# Minibinder substitutions against a DUF3892 domain-containing protein

The target was a DUF3892 domain-containing protein from Bacteroidota.

Target sequence: MKHFYITAIKYSNDYTHISQVLIHSSNEKGRLNKGKICNKNQIIELLEKGSIIETANYDYEDGYWKIGANVGIVTVDSKKYLRSDPDSIESDNLGNLLLIDEIR

Starting minibinder sequence: SRPYRQRQRFLQMIQNFIDQRLKRGKYDVEKLKILIGFALNLMDDEGVDKKVKKEIMDFLKEFLEALEKASTKEEKKAVYEKYKKLVEEKKKQ

Here is the predicted structure of the unmutated complex.
Amino acid sequence: MKHFYITAIKYSNDYTHISQVLIHSSNEKGRLNKGKICNKNQIIELLEKGSIIETANYDYEDGYWKIGANVGIVTVDSKKYLRSDPDSIESDNLGNLLLIDEIR
Amino acid sequence: SRPYRQRQRFLQMIQNFIDQRLKRGKYDVEKLKILIGFALNLMDDEGVDKKVKKEIMDFLKEFLEALEKASTKEEKKAVYEKYKKLVEEKKKQ
């Protein structure tokens, strides 16, 4: 079982779905390794193989990563969506994350 | 120099953040707090020069303080526009 953390996202140009995420593994000290860019299908593949994926934001006042939410797959009409809430909504939603373009 | 390149990189990140927020018309305080955390963690992980780190963090904290004092969407937009100009000026230094 592998554990990953998403810290930023990028929407497709038409804003119809999440096209990319910035995803990290953790090291033995519980800190995040350098992130890499993955597309939506790579994230779905990780989840389907049993990985645990959560969102995270760094709290500068407390000096640690705060876990946001668990990331799951919702399937509607044979289409897969990335969701961090229990609702079955036909869209990708990982909560309040930075955009990859905001941190370039 | 390496410290100067680090400084310019993080000023560019701040500029990109402000530009994206102004483009989308979203001026909330919480997203700036999230950027500050991301930048601080990244600077620590990359071993950014201590004087550069202090300069970047001081700039971001001043921006946050100004934004927290703004009450309306229009006031918050004005803070983002002010700091857009300030980051552009800092990059020229």

Every structure and binding outcome described here was predicted by computation, and none was measured.

Candidate 1. The starting design served as the template, the best design so far. R24K changed a helix 1 arginine that hydrogen-bonded to target Y15 and rested against target L99. Predicted binding for this variant was weaker than the template's. Lysine kept both contacts, but binder L40 lost touch with target Y60, and the salt bridge from binder D45 to target R31 disappeared. Positive charge alone was apparently not enough to replace arginine.

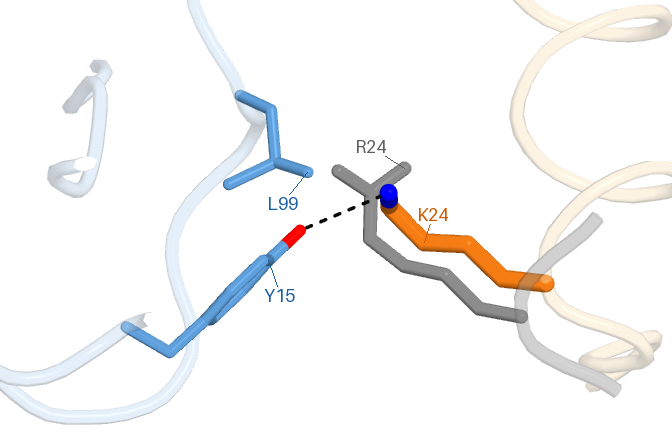
R24K beside target Y15 and L99, with the old side chain in gray, the new one in orange and target residues in blue. The close-ups each come from a single predicted structure, whose polar contacts are dashed; some don't hold up in repeat predictions, and the text doesn't count them.

Candidate 2. K33F replaced a helix 2 lysine that lay against target Y60. Modelled binding was diminished by the substitution. The phenylalanine reached target D59 and E61 as well as Y60, while the salt bridge from binder D45 was lost. Those new neighbours are acidic, so they probably suited a positive side chain better than a nonpolar ring.

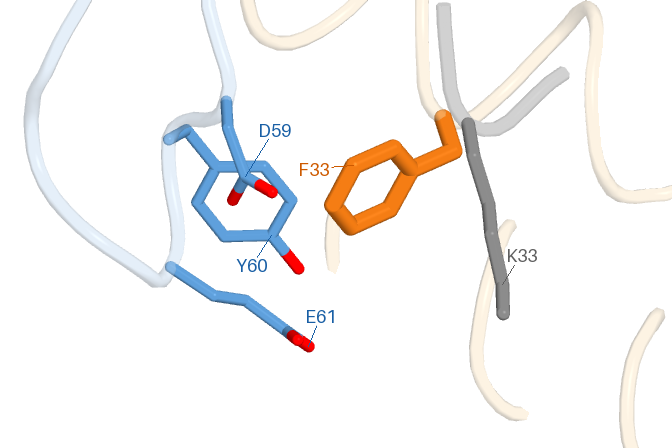
K33F with target D59, Y60 and E61.

Candidate 3. M13K/Q20L altered helix 1, where M13 touched target I103 and Q20 sat against target D101 and E102. The short version: likely much worse binding. The binder could no longer be placed reliably on the target. Putting a charge beside a hydrophobic residue and a hydrophobic residue beside acids were both plausible causes, but their effects were not separated.

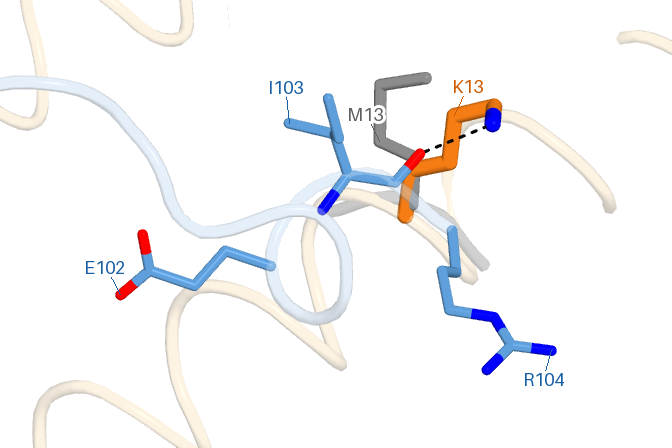
M13K with target E102, I103 and R104.

Candidate 4. F38Y added a hydroxyl to the helix 2 ring that met target L22, L98 and I103. Predicted binding improved, and this candidate became the template. Tyrosine stayed against L98 and I103, left L22 and showed no new hydrogen bond, so the contacts did not explain the gain. A polar tip may simply have suited the edge of this hydrophobic patch.

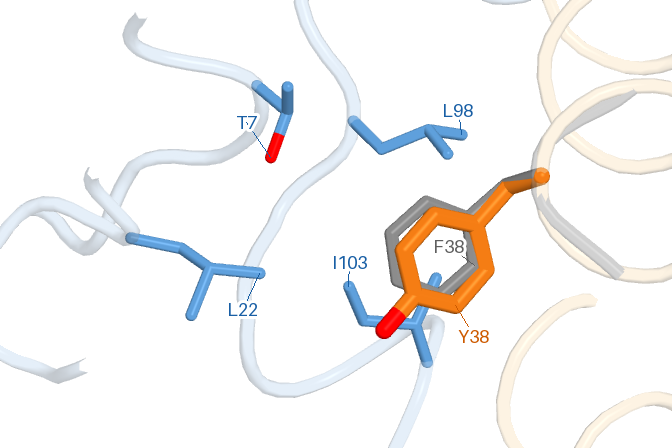
F38Y with target T7, L22, L98 and I103.

Candidate 5. I34K put a charge on helix 2 where isoleucine had rested against target N57 and L98. This pushed computed binding sharply downward. Lysine kept those contacts and hydrogen-bonded to the backbone of target N96. Binder K31 also settled against N96 and binder N41 gained a hydrogen bond to target W65, but binder F17 lost its backbone hydrogen bond with target E102. The new lysine may have been a poor neighbour for K31, about a helical turn away and carrying the same charge.

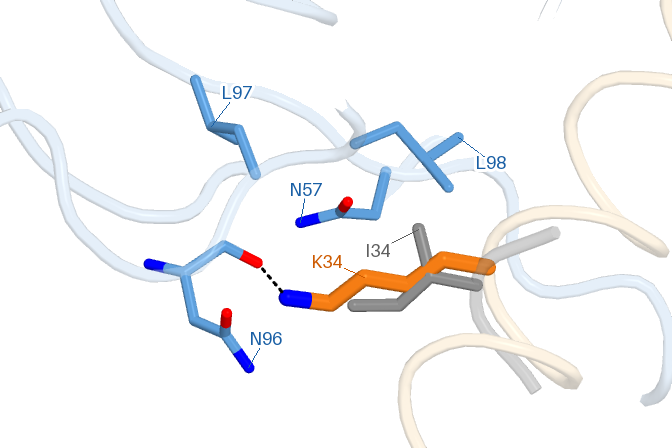
I34K with target N57, N96, L97 and L98.

Candidate 6. R21H/Y38L changed the helix 1 arginine that formed a salt bridge with target E102 and the tyrosine lying on target L98 and I103. In this variant, the predicted association was far weaker than in the template. H21 touched and hydrogen-bonded to E102 without forming a salt bridge, and L38 left L98 to sit among target T7, W65 and I103. Helix 2 gained contacts with target N96 and W65 but lost others with N57, Y58 and Y60. Losing either the charge pair or the aromatic ring could have been responsible.

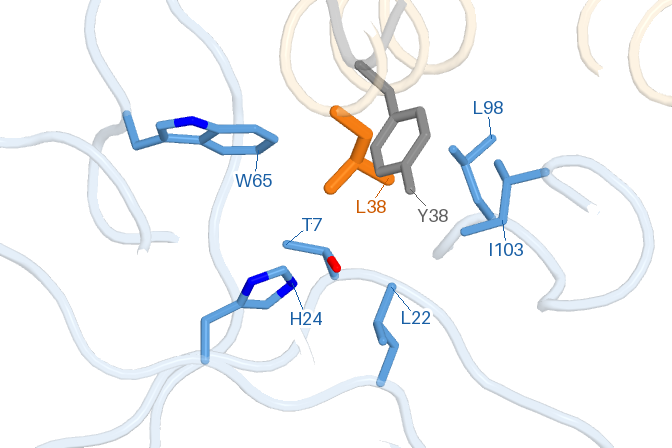
Y38L with target T7, L22, H24, W65, L98 and I103.

Candidate 7. E30H replaced a glutamate early in helix 2 that only grazed target N96. The variant's modelled binding was much weaker than the template's. Histidine grazed N96 in the same way, so the contacts offered no explanation. The negative charge may have helped stabilize the start of the helix or balance binder K31 and K33.

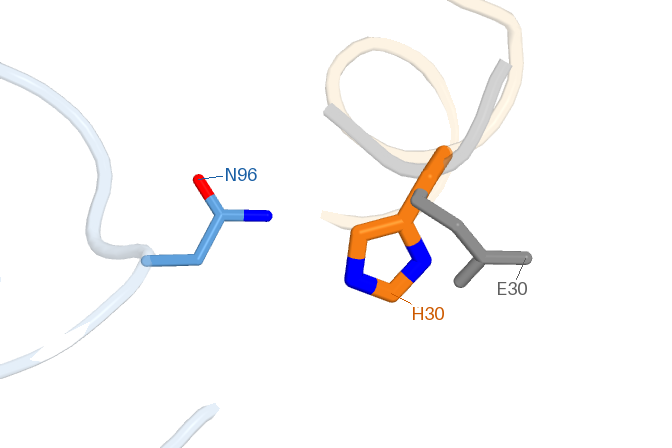
E30H with target N96.

Candidate 8. E30Y tried a larger ring in place of the same glutamate at the fringe of target N96. Predicted binding was greatly diminished. Both Y30 and binder K31 now lay against N96, but K31 lost target L98 and binder K33 lost target Y60. Together with candidate 7, this suggested that position 30 needed its charge or was poorly suited to a ring.

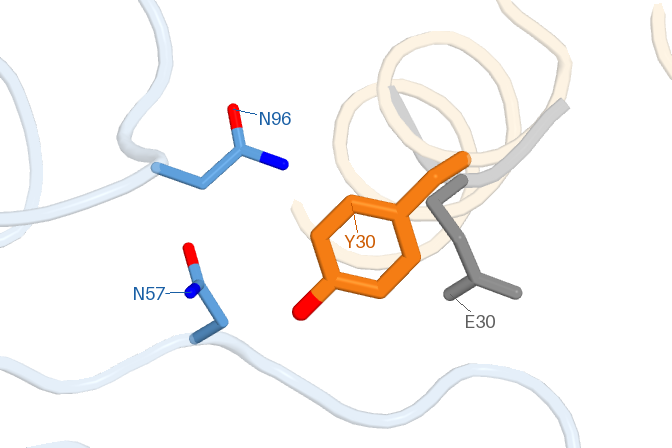
E30Y with target N57 and N96.

Candidate 9. F17Y/L64A combined substitutions in helices 1 and 3. F17 sat against target L98 and E102, sharing a backbone hydrogen bond with the latter, and L64 brushed target Y60. In short, binding was predicted to be worse. Y17 still touched E102 but lost L98 and the hydrogen bond, while A64 had no consistent target partner and binder K61 came against Y60. The hydroxyl may have displaced ring 17, though the smaller residue at 64 could also have loosened the binder.

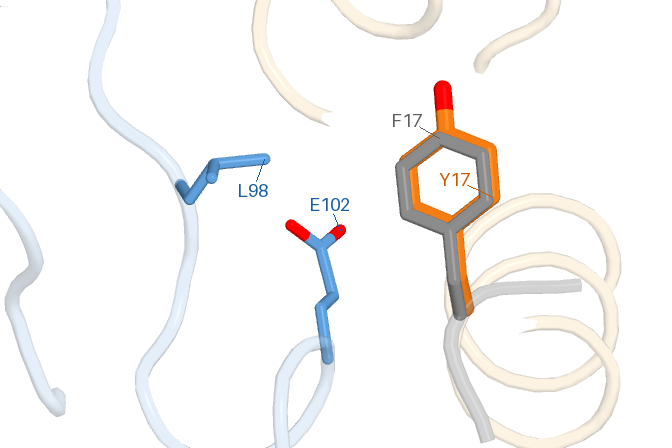
F17Y with target L98 and E102.

Candidate 10. K61F replaced a helix 3 lysine that had no lasting contact with the target in the template. Computed binding improved, and this candidate became the template, carrying F38Y/K61F. The phenylalanine settled against target Y60, which helix 2 already touched. It probably helped by covering more of that aromatic side chain with nonpolar surface.

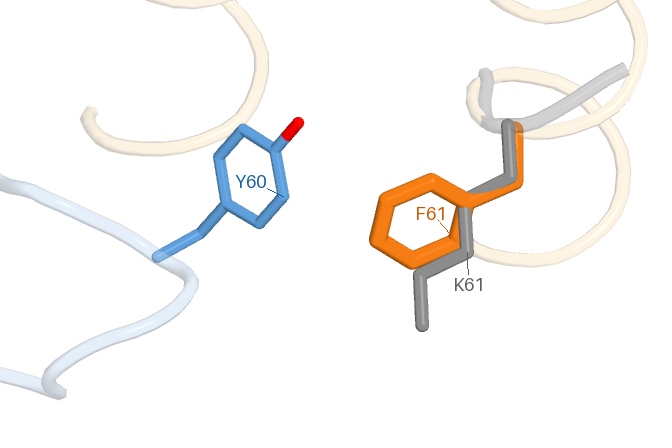
K61F with target Y60.

Candidate 11. L40M exchanged the helix 2 leucine beside target Y60 for a more flexible hydrophobic residue. Predicted binding was essentially unmoved, and the template was kept. Methionine made the same contact, suggesting that the position tolerated some variation in nonpolar shape.

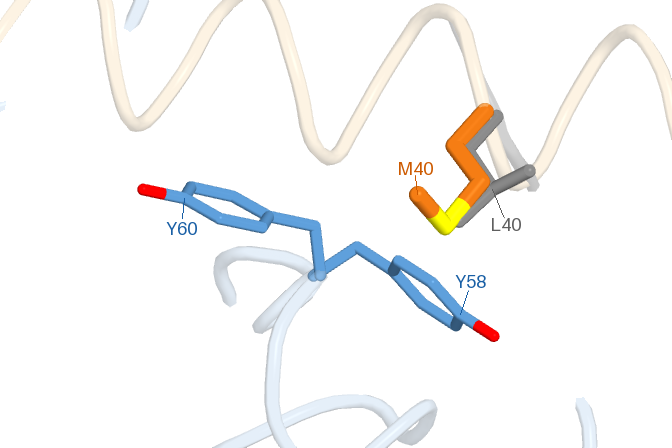
L40M with target Y58 and Y60.

Candidate 12. Y38F removed the hydroxyl from the ring resting on target L98 and I103, restoring the original residue. The modelled association was weaker than in the template. Phenylalanine kept both partners and regained target L22, yet that added contact did not pay off. The result agreed with candidate 4: tyrosine was preferred with either lysine or phenylalanine at binder position 61, for reasons the contacts left unclear.

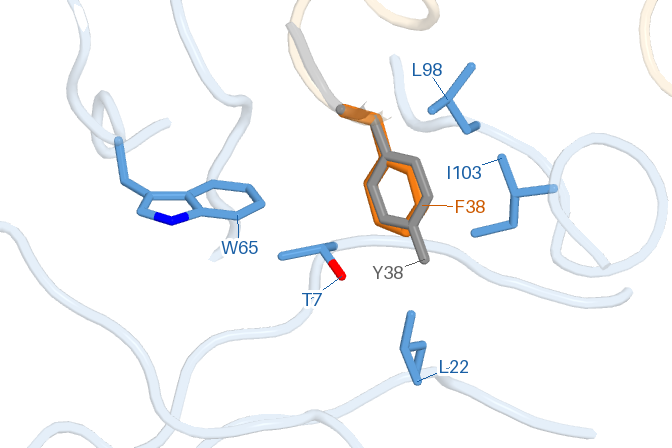
Y38F with target T7, L22, W65, L98 and I103.

Candidate 13. R24H shortened the side chain that hydrogen-bonded to target Y15 and lay against target L99. Predicted binding was on par with the template's, and the substitution was not carried forward. Histidine kept the hydrogen bond and gave up L99. Since histidine is usually neutral, neither a full positive charge nor the L99 contact seemed essential here.

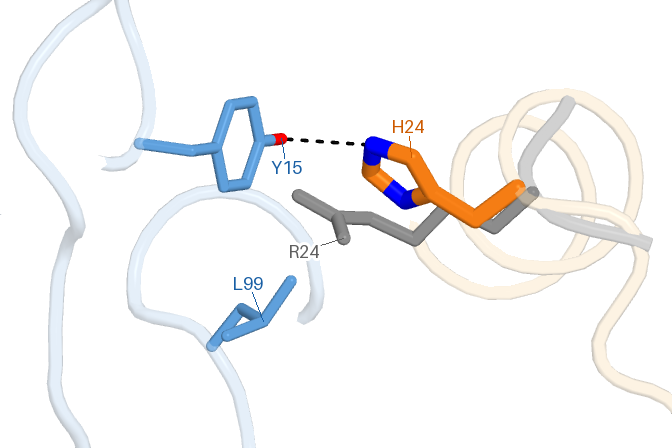
R24H with target Y15 and L99.

Candidate 14. L64W enlarged the helix 3 leucine that just reached target Y60. Computed binding was severely diminished. No dependable arrangement of the complex emerged, so there were no new contacts to interpret. Tryptophan may have been too bulky for the space near Y60 and binder F61, or may have disturbed the binder's own helices.

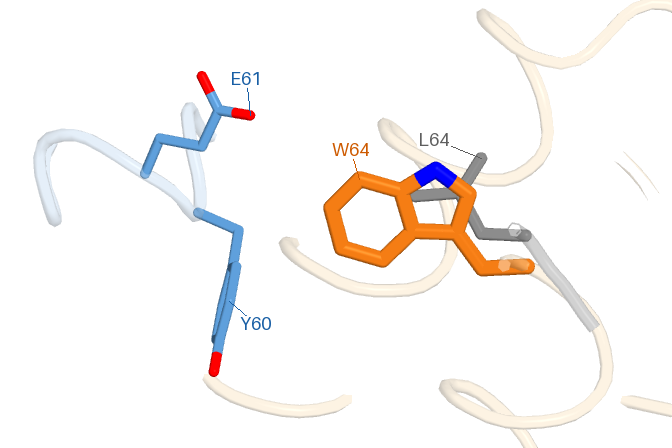
L64W with target Y60 and E61.

Candidate 15. K31I/I34K swapped the residue types at these helix 2 positions. K31 hydrogen-bonded to target N96 and the backbone of L97 and touched L98, while I34 lay against target N57 and L98. The short version: likely better binding, which made this candidate the template. I31 rested along N96, L97 and L98, and K34 kept the isoleucine's contacts while hydrogen-bonding to the N96 backbone. Binder D28 gained a hydrogen bond to N96 and binder L40 reached target Y58, though the salt bridge from binder D45 was lost.

I34K without K31I had fared badly in candidate 5, on an earlier template. The pair may have worked by moving the charge along the helix without adding another, while leaving a hydrophobic side chain by the target leucines. K31I was never tested alone.

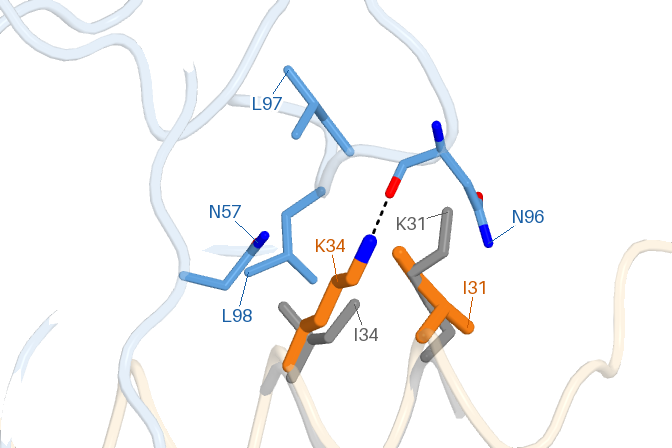
K31I/I34K with target N57, N96, L97 and L98.

Candidate 16. R24K was repeated on the new template, where the arginine hydrogen-bonded to target Y15 and lay against both Y15 and L99. Predicted binding worsened. Lysine kept its interactions with Y15 but lost L99. That loss was unlikely to be the whole reason, because histidine had shed L99 harmlessly and lysine had retained it in candidate 1. A flat polar group, which arginine and histidine share, may have suited Y15 better.

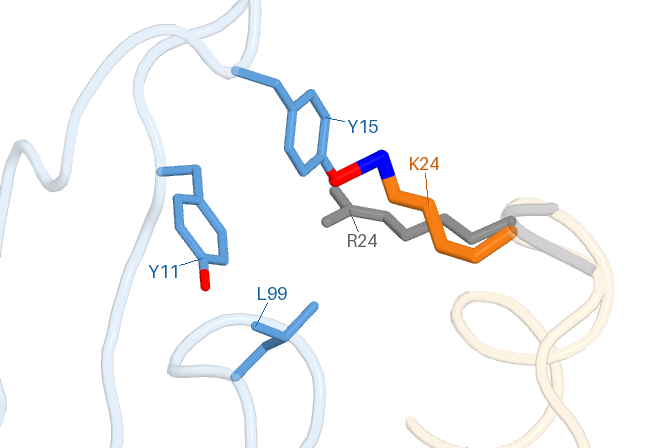
R24K with target Y11, Y15 and L99.

Candidate 17. K34E/G37N reversed the charge of the lysine that touched target N57 and L98 and hydrogen-bonded to the N96 backbone. It also added a side chain where helix 2 passed close to target Y58 and Y60. The pair drove modelled binding steeply downward. The binder's position on the target became uncertain. Glutamate cannot normally donate a hydrogen bond as lysine does, and asparagine may have crowded the tyrosines, but neither substitution was isolated.

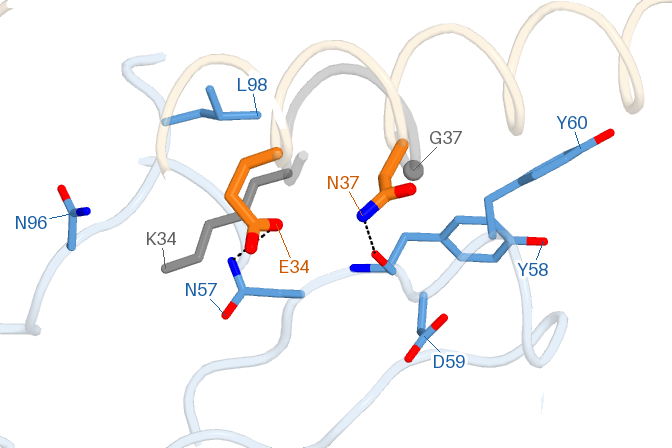
K34E/G37N with target N57, Y58, D59, Y60, N96 and L98.

Candidate 18. L40E/F61Y changed the leucine lying against target Y58 and Y60 and the phenylalanine against Y60. In this variant, the predicted association was far weaker than in the template. E40 made only glancing contact with the tyrosines, whereas Y61 stayed on Y60. A charge in this aromatic patch was the more obvious suspect, although the added hydroxyl at 61 could not be ruled out.

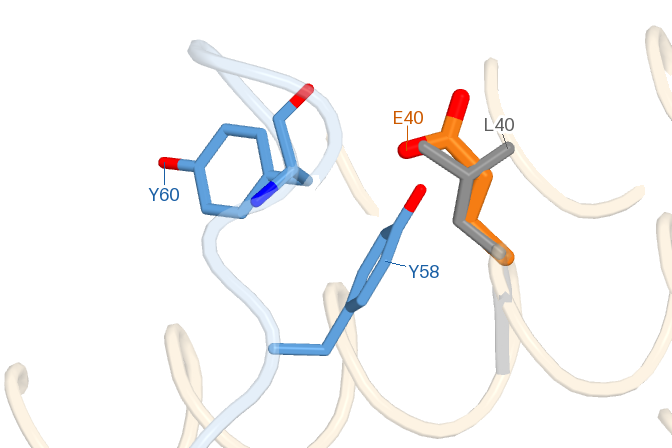
L40E with target Y58 and Y60.

The best design overall was candidate 15, carrying K31I/I34K/F38Y/K61F. Its interface was modelled with confidence, and its predicted binding was far better than the starting design's.

Final minibinder sequence: SRPYRQRQRFLQMIQNFIDQRLKRGKYDVEILKKLIGYALNLMDDEGVDKKVKKEIMDFLFEFLEALEKASTKEEKKAVYEKYKKLVEEKKKQ

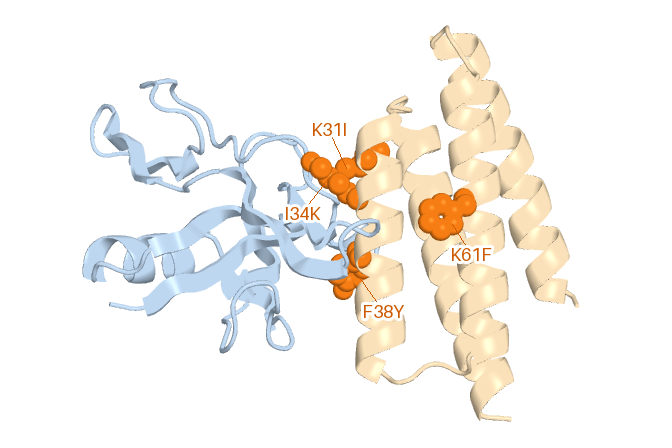
The whole final complex, with the target in pale blue, the binder in pale orange and the side chains that differ from the start as orange spheres.

The predictions favored hydrophobic cover for target L98 and I103, supplied by binder M13, F17, I31 and Y38, with tyrosine preferred over phenylalanine at 38. Around target Y58 and Y60, they favored leucine or methionine at binder position 40 and phenylalanine at 61, alongside K33, I36 and N41. Binder G37 and L64 were best left as they were, although G37 was changed only as part of a pair.

Among the polar contacts, the favored design kept binder Q20 and R21 by target D101 and E102, N16 at the backbone of target R104, and D28 and K34 at target N96. Lysine at 34 was favored only with isoleucine at 31. Target Y15 was suited by arginine or histidine at binder position 24.

The substitutions to avoid, by these predictions, were lysine at 24, histidine or tyrosine in place of E30, phenylalanine at 33 and tryptophan at 64. Paired substitutions also cautioned, less directly, against charges at 13 or 40, an acid at 34 and loss of the R21 salt bridge. Added contacts alone were a poor guide, since several candidates gained them and were still predicted to bind worse.